Student: The target is a VOC family protein from bacteria, and the binder is an antibody Fv, a heavy-chain paired with a light-chain. Which part of the target does it cover?

Tutor: One patch where strands meet loops. Its middle is mixed, with aromatic, acidic and basic side chains close together, and a loop rich in proline and polar groups runs along one edge. The heavy-chain's third loop covers most of the middle, while the light-chain takes the edge. Everything here is computed, not measured: the structures are models, and any binding effect is a prediction.

Student: Here are the sequences, with each chain numbered sequentially from its first residue.

Target: MACDRIDHIAIPVSDVAQAVSWYRQQFRCAVTYEDATWAMLEFANLRLAFVLPEQHPPHIAFRHPQAATFGPLKTHRDGTRSCYTSDIAGNVIEMLQDEPVN

Starting antibody, the first baseline: VH: QVQLVQSGAEVRKPGASVTVSCKTSGYTFTKYYIVWVRQAPGQGLEWMGVINPKKGETYFAQKFKGRVTLTRDTSTSTVFMELSSLRSDDTAIYYCARTLNGVDHRSDTLTFEFWGQGTLVTVSS VL: DIVMTQSPLSLPVTPGEAASISCRSSQSLESIEVPNALDWYLQKPGQSPQLLIYLVSRRATGVPHRFSGSGSGTEFTLKISRVEAEDVGVYYCMQSLDDPTFGQGTKVEIK

The predicted pose of the binder on its target:
Amino acid sequence: MACDRIDHIAIPVSDVAQAVSWYRQQFRCAVTYEDATWAMLEFANLRLAFVLPEQHPPHIAFRHPQAATFGPLKTHRDGTRSCYTSDIAGNVIEMLQDEPVN
Amino acid sequence: QVQLVQSGAEVRKPGASVTVSCKTSGYTFTKYYIVWVRQAPGQGLEWMGVINPKKGETYFAQKFKGRVTLTRDTSTSTVFMELSSLRSDDTAIYYCARTLNGVDHRSDTLTFEFWGQGTLVTVSS
Amino acid sequence: DIVMTQSPLSLPVTPGEAASISCRSSQSLESIEVPNALDWYLQKPGQSPQLLIYLVSRRATGVPHRFSGSGSGTEFTLKISRVEAEDVGVYYCMQSLDDPTFGQGTKVEIK
């Protein structure tokens, strides 16, 4: 039985550009997106995102074939479809509909 | 350095159309949204709409749907705003602005980081 | 549309004094995906608007530390700890949880 996939982990930072610079200095990874308040780094086994928590909460994003069962899906600017919810412990999680990511 | 330079002032009669251009420089044109905001004399700010210069997709405030058109020319890094069926209460300064967040940002927030100098459009009877 | 209401609409100040501007939204700006999408803009006399504060409390590049923002939900505040002559102009709050809407503006002037 194949396990489900984690799409990305989003961690809070106070300065996105500084965090990107620091991680790129420590690790071999590709920057697939960056602006003043959000970034996405591609690692061999995982995507790591940086957020400003005032704009977007820290979260773990899971790919799920039935993401709509967790709430109405929203189509984001990058074309992905997901909803946000909380797990039983109150952690913010994103349920990403299992479909191609640009 | 990011710059947004708008075309000059326009005078029109009611019922006409006007086009205001916004030429950008100092950044990758297709990476960020361009919004349009207007300000009638002695009044506050009113958001009109937004264009994704990468895809050419647009979205407008309900008040302006059917009268405003946003287009872009990626070869000149320029956005064009056309307002049709002009009325005297369309007299205003029209601003273009670039967003802080890029077009591929997952958040839907819009923050207007850089502004053009404004273009006065006068509609006189 | 979300209605943004500022107070006061006119704020005469003496240089060196503190100033406070409030902004109230017709509905909560909190959401699980975007906690509070609230910005502040300053339009100095004869100029285009300029970004001061975004995401409630983050200062834009080059904005002096005397400007601070706070609030959540429906109530937001911009504070100027010691007003300077260059701070005159009209201050606008703006929400972008939904289609962007601005407050009416608060005109700050030197007495």

Student: The first trial is heavy-chain T109V + light-chain E33G. Thr109 hydrogen-bonds to the target's Gln55. Glu33 forms a salt bridge with Lys74, bonds to His76, lies against Tyr84 and uses its backbone to reach His56. What happens?

Tutor: The pair is predicted to impair binding, so the baseline stays. The model settles on no reliable pose, so there are no new contacts to read. Both mutations remove polar groups, and losing the negative charge facing Lys74 may matter, but the trial can't separate them.

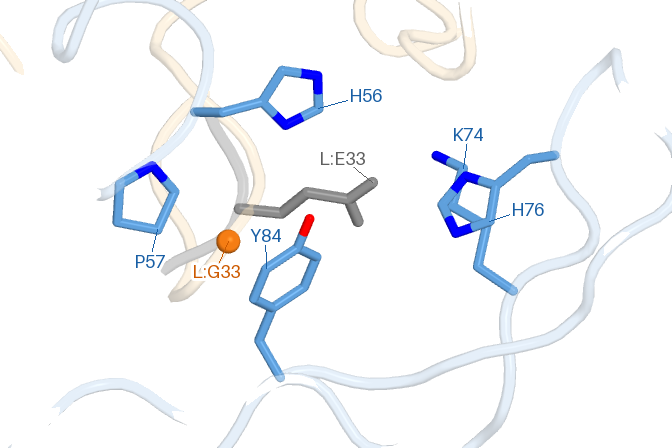
Light-chain E33G near the target's His56, Pro57, Lys74, His76 and Tyr84, with the old side chain in gray, the new one in orange and the target's residues in blue. Only one of the repeated predictions is pictured each time, with dashes for its possible hydrogen bonds; a bond that most other predictions lack is treated as absent in the text.

Student: Next, heavy-chain K55W + light-chain R58H. Lys55 only grazes the target's Arg77. Arg58 bonds to the backbone of Ser14, covers Leu52 and pairs with Glu54.

Tutor: This one is expected to be a weaker binder, and the baseline is unchanged. Again the modelled pose is too uncertain to interpret. Histidine is shorter than arginine and often uncharged, so it may serve Glu54 less well, though Trp55 could share the blame.

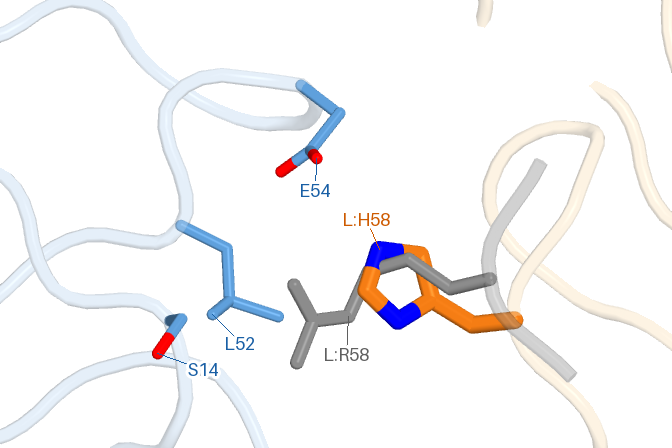
Light-chain R58H near the target's Ser14, Leu52 and Glu54.

Student: What about heavy-chain D104G? Asp104 rests against the target's Tyr33.

Tutor: It is predicted to be harmless: about level with the baseline, which is kept. Gly104 just brushes Tyr33 and Trp38, while the neighboring His105 now also touches Thr37. Asp104 probably contributes little here, since its side chain makes no polar bond to the target.

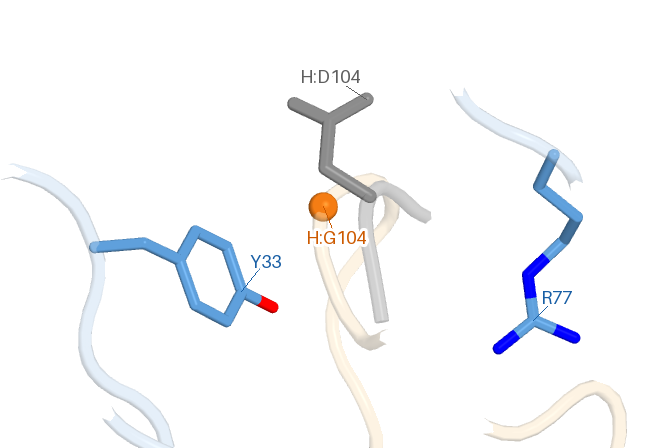
Heavy-chain D104G near the target's Tyr33 and Arg77.

Student: And heavy-chain L100F? Leu100 sits against the target's Ala36 and Thr37.

Tutor: Predicted affinity decreases, and the baseline stands. The model gives no dependable pose for Phe100. One possible reason is size: the larger aromatic ring may not fit where leucine does.

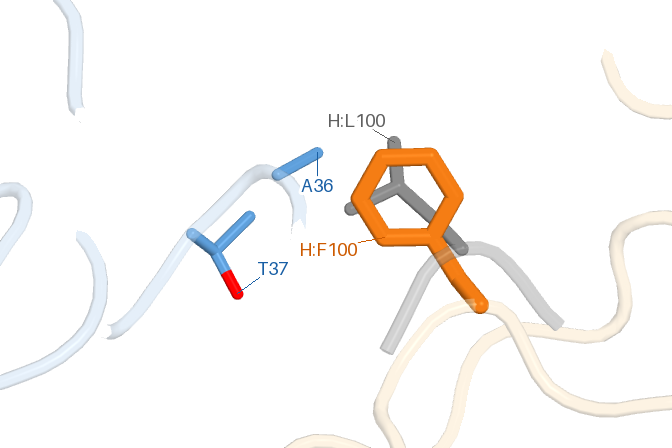
Heavy-chain L100F near the target's Ala36 and Thr37.

Student: Now light-chain P35R. Pro35 lies against the target's Glu54 and Gln55.

Tutor: This mutation is predicted to improve binding, and it becomes the new baseline. Arg35 keeps both neighbors, adds Pro57, bonds to the backbone of Pro53 and gains a backbone-to-backbone bond with Gln55. Heavy-chain Ser107 and Thr109 lose their contacts with Gln55, so the gain has a cost. A long, polar, positively charged side chain plausibly suits this edge, which includes the acidic Glu54.

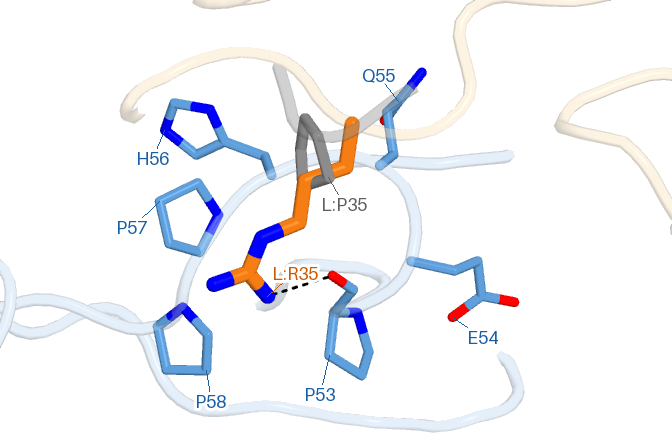
Light-chain P35R near the target's Pro53, Glu54, Gln55, His56, Pro57 and Pro58.

Student: On that baseline comes heavy-chain K55D + light-chain E33R. Lys55 now bonds to the backbone of the target's Arg77, and Glu33 still bridges to Lys74, touches Tyr84 and reaches His56 through its backbone.

Tutor: The combination is expected to hurt, so Arg35 remains the only change carried forward. Asp55 finds no steady partner. Arg33 keeps the backbone bond to His56 but puts a positive charge beside Lys74, and heavy-chain Asp108 loses its own salt bridge with that lysine. Repulsion between like charges is a likely contributor, though the two mutations are not separated.

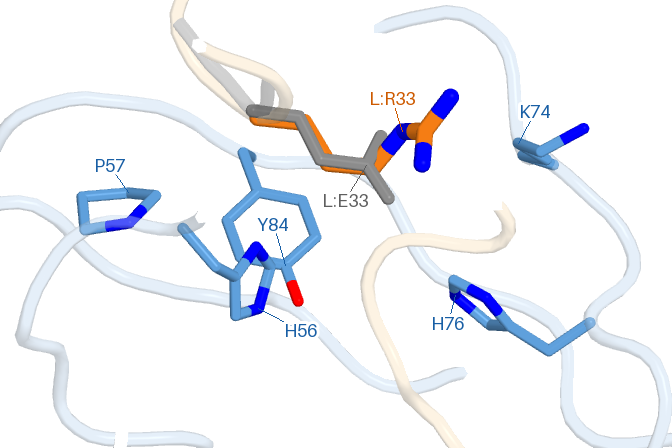
Light-chain E33R near the target's His56, Pro57, Lys74, His76 and Tyr84.

Student: Then heavy-chain H105S + light-chain R35P. His105 lies against the target's Tyr33, Asp35 and Trp38, bonds to Thr37 and Gln55, and makes a backbone bond to Tyr33. Arg35 has the edge contacts you just described.

Tutor: No real change in binding is predicted, and the baseline is kept. Ser105 holds on to Tyr33 and bonds to Asp35, but loses Trp38, Thr37 and Gln55. Pro35 gives up the bonds to Pro53 and Gln55. Heavy-chain Arg106 gains bonds to His76 and Tyr84 yet loses its salt bridge with Asp78. Gains and losses may offset each other, and the trial can't show what either mutation does alone.

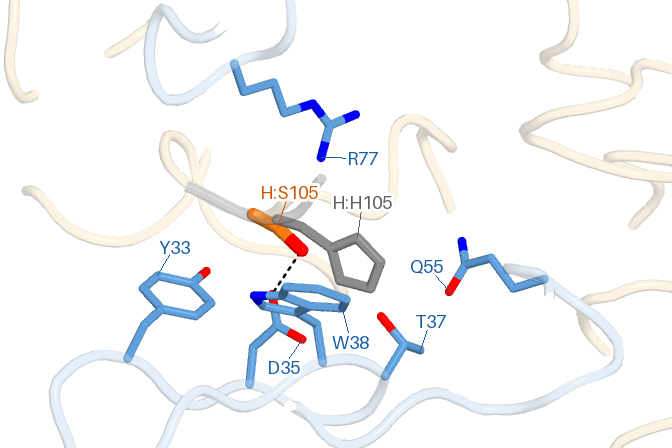
Heavy-chain H105S near the target's Tyr33, Asp35, Thr37, Trp38, Gln55 and Arg77.

Student: How about heavy-chain T109H? In this baseline Thr109 only skims the target's Gln55 and Arg77.

Tutor: The model expects a binder about as strong as the baseline, which stays. His109 settles against Gln55, but heavy-chain Asp108 loses its touch on Lys74. The larger side chain seems to win contact in one place as it slips in another.

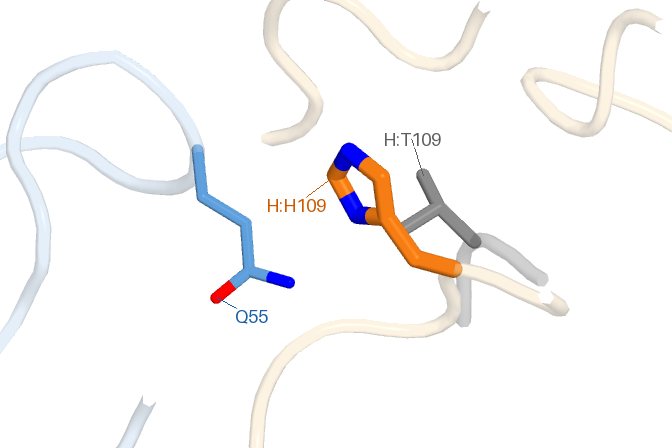
Heavy-chain T109H near the target's Gln55.

Student: The next trial is heavy-chain V103P + H105N. Val103 just grazes the target's Tyr33 and Arg77, and His105 has the contacts listed earlier.

Tutor: Predicted affinity increases, and both mutations join the baseline. Pro103 still makes only light contact, now with Arg77 and Asp78. Asn105 keeps Tyr33, Asp35 and Trp38, and bonds to Asp35 and Thr37. Nearby, Ser107 regains Gln55 and Asp108 bonds to His76. A compact polar side chain plausibly suits the spot beside Asp35 and Thr37, while proline may stiffen the loop, but the credit can't be divided.

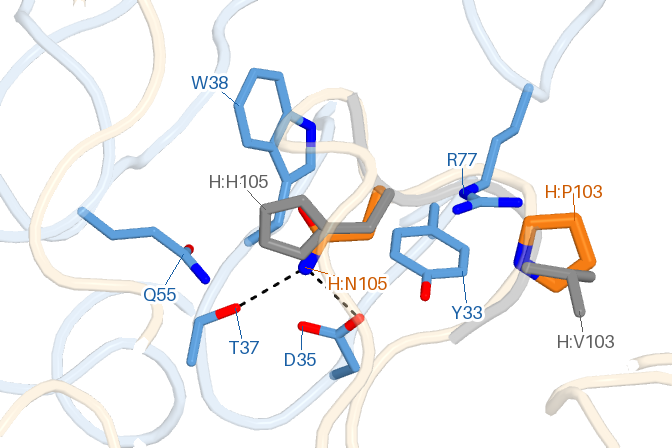
Heavy-chain V103P + H105N near the target's Tyr33, Asp35, Thr37, Trp38, Gln55 and Arg77.

Student: Back to the light-chain, with R35G. Arg35 touches the target's Glu54, Gln55 and Pro57, and bonds to the backbones of Pro53 and Gln55.

Tutor: This is predicted to be harmful, by a large margin, and the baseline stays. Gly35 retains only the backbone bond to Gln55, and light-chain Asn36 loses its bond to Glu54. Heavy-chain Asn101 and Arg106 pick up new contacts that evidently don't compensate. The likely reason is simple: glycine has no side chain to cover the edge.

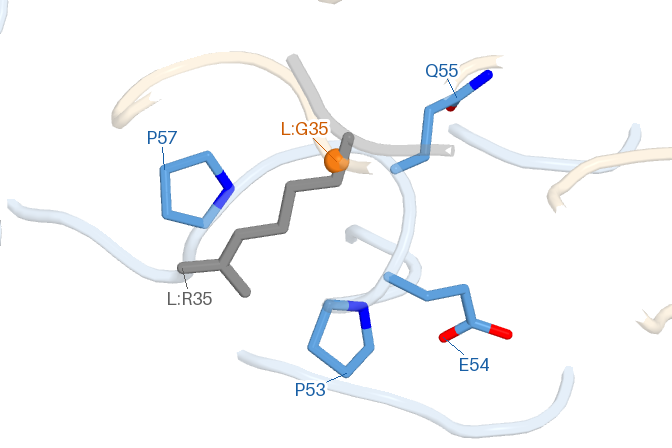
Light-chain R35G near the target's Pro53, Glu54, Gln55 and Pro57.

Student: And light-chain R58Y, alone this time? Arg58 still bonds to the backbone of Ser14, covers Leu52 and pairs with Glu54.

Tutor: A weaker binder is expected, so Arg58 is retained. Tyr58 covers Leu52 and hydrogen-bonds to Glu54, but the bond to Ser14 and the salt bridge are gone. Tyrosine carries no positive charge to match Glu54, which probably explains much of the loss.

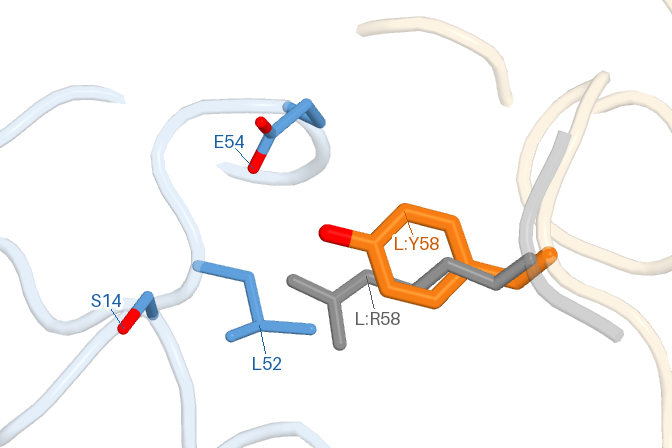
Light-chain R58Y near the target's Ser14, Leu52 and Glu54.

Student: What does heavy-chain L110Y do? Leu110 leans on the target's Arg77.

Tutor: Nothing much, according to the prediction, and the baseline is unchanged. Tyr110 leans on Arg77 too, while neighboring contacts to Arg77 and Lys74 are merely reshuffled. Either side chain seems able to cover Arg77.

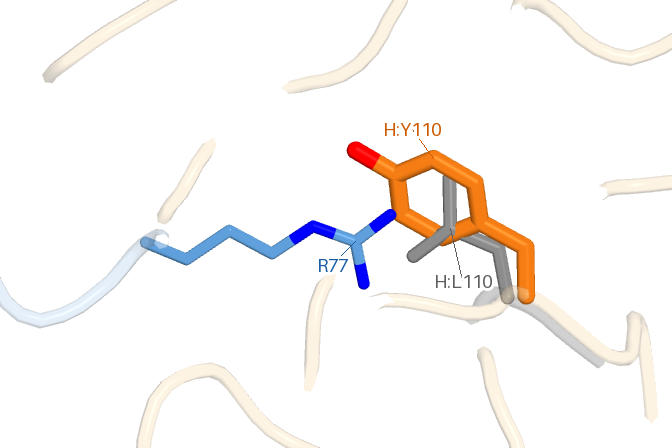
Heavy-chain L110Y near the target's Arg77.

Student: Light-chain R35P now comes by itself, with Arg35's contacts unchanged.

Tutor: It is predicted to impair binding severely, and the baseline holds. Pro35 still touches Glu54 and Gln55 but loses Pro57 and the bonds to Pro53 and Gln55. Proline can't replace arginine's charge or polar reach. When the same reversal came with H105S, on an earlier baseline, the result was about level; the contacts don't explain that difference.

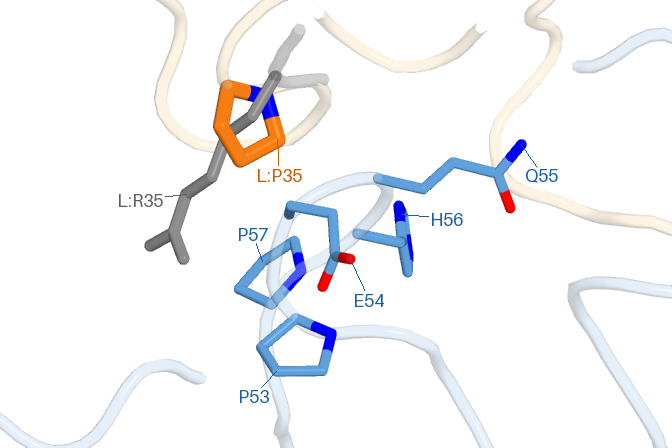
Light-chain R35P near the target's Pro53, Glu54, Gln55, His56 and Pro57.

Student: Heavy-chain D104G returns, now on a baseline with Pro103 and Asn105. Asp104 again rests against the target's Tyr33.

Tutor: This time it is predicted to be helpful, and Gly104 enters the baseline. It makes only slight contact with Tyr33 and Trp38, but Arg106 gains a backbone bond to His76 and Asp108 reaches Lys74. Small, flexible glycine may let the loop settle better beside its new neighbors, though the contacts alone don't prove it.

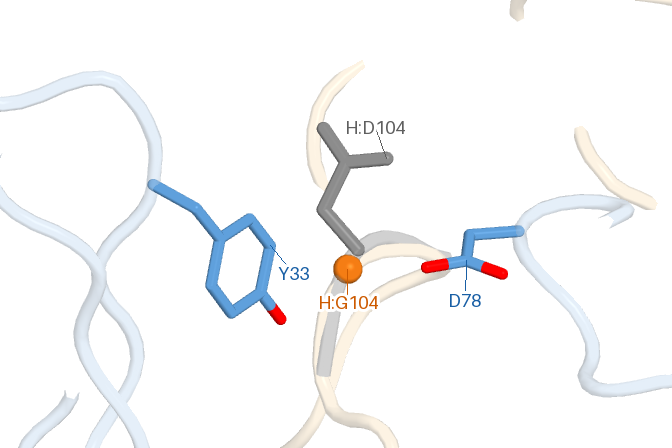
Heavy-chain D104G near the target's Tyr33 and Asp78.

Student: Next, heavy-chain R106L + light-chain I32V. Arg106 bridges to the target's Asp78 and Glu94, bonds to Thr80 and His76, and covers Trp38 and His76. Ile32 lies against Tyr84 and Thr85.

Tutor: Predicted affinity drops sharply, and the baseline stays. Leu106 touches only Trp38 and Asp78, and Val32 only Tyr84. Leucine leaves two acidic target residues without their positive partner, a likely major cause, although I32V may add to the loss.

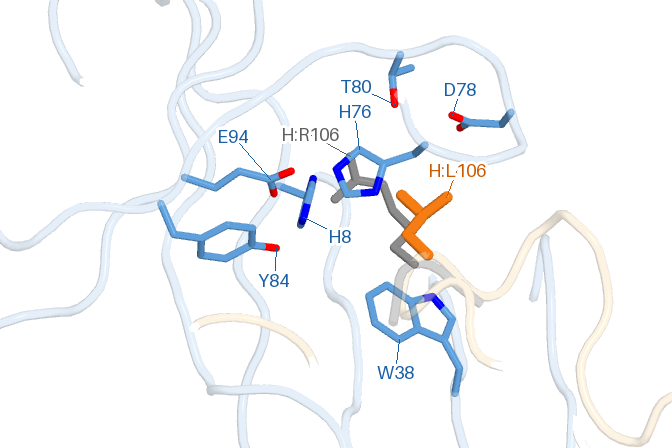
Heavy-chain R106L near the target's His8, Trp38, His76, Asp78, Thr80, Tyr84 and Glu94.

Student: And heavy-chain S107G? Ser107 touches the target's Gln55 and hydrogen-bonds to it.

Tutor: It is expected to hurt, so Ser107 stays. Gly107 has only faint contact with Trp38, Gln55 and His56. Asn101 takes up a bond to Gln55, but Arg106 and Asp108 lose bonds to His76 and Arg77. Glycine lacks the hydroxyl that serine offers a polar neighbor, which may be the root of it.

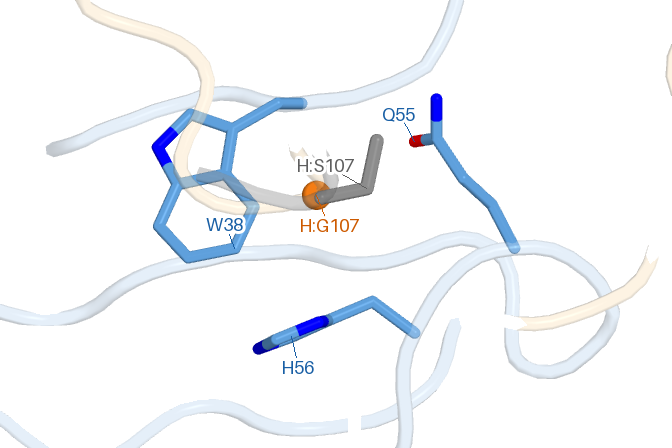
Heavy-chain S107G near the target's Trp38, Gln55 and His56.

Student: So which design is best overall?

Tutor: The baseline left standing, which carries light-chain P35R and heavy-chain V103P, D104G and H105N. It is predicted to be a far stronger binder than the starting antibody, though whether it truly binds is unknown.

Final antibody: VH: QVQLVQSGAEVRKPGASVTVSCKTSGYTFTKYYIVWVRQAPGQGLEWMGVINPKKGETYFAQKFKGRVTLTRDTSTSTVFMELSSLRSDDTAIYYCARTLNGPGNRSDTLTFEFWGQGTLVTVSS VL: DIVMTQSPLSLPVTPGEAASISCRSSQSLESIEVRNALDWYLQKPGQSPQLLIYLVSRRATGVPHRFSGSGSGTEFTLKISRVEAEDVGVYYCMQSLDDPTFGQGTKVEIK

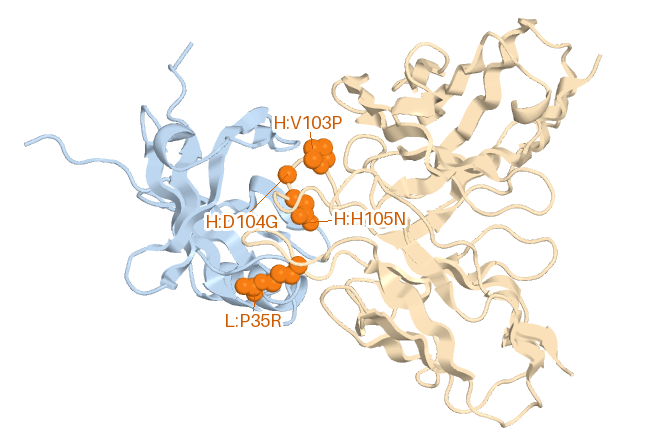
The whole final complex, with the target in pale blue, the binder in pale orange and the side chains that differ from the start as orange spheres.

Student: What does this target want from a binder?

Tutor: The predictions favor positive charge in three places. Light-chain Arg35 covers the edge around Pro53 to Pro57, and both glycine and proline do far worse there in the later baseline. Light-chain Arg58 suits Glu54 and Ser14 better than tyrosine does. Heavy-chain Arg106 answers Asp78 and Glu94, though its only test came with a second mutation.

Near Lys74, they favor negative charge. Heavy-chain Asp108 pairs with it, though it was never mutated, and both trials replacing light-chain Glu33 did worse, each alongside another change.

Student: And the rest of the heavy-chain loop?

Tutor: Small and polar works near Gln55 and Asp35: Ser107 beats glycine, and Asn105 does well alongside Pro103. Gly104 helps only once those two are in place. Leu100 is better not enlarged to phenylalanine, while positions 109 and 110 tolerate His and Tyr, respectively. Above all, avoid stripping the arginines from the acidic spots, placing positive charge beside Lys74, or trimming side chains that hold the edge.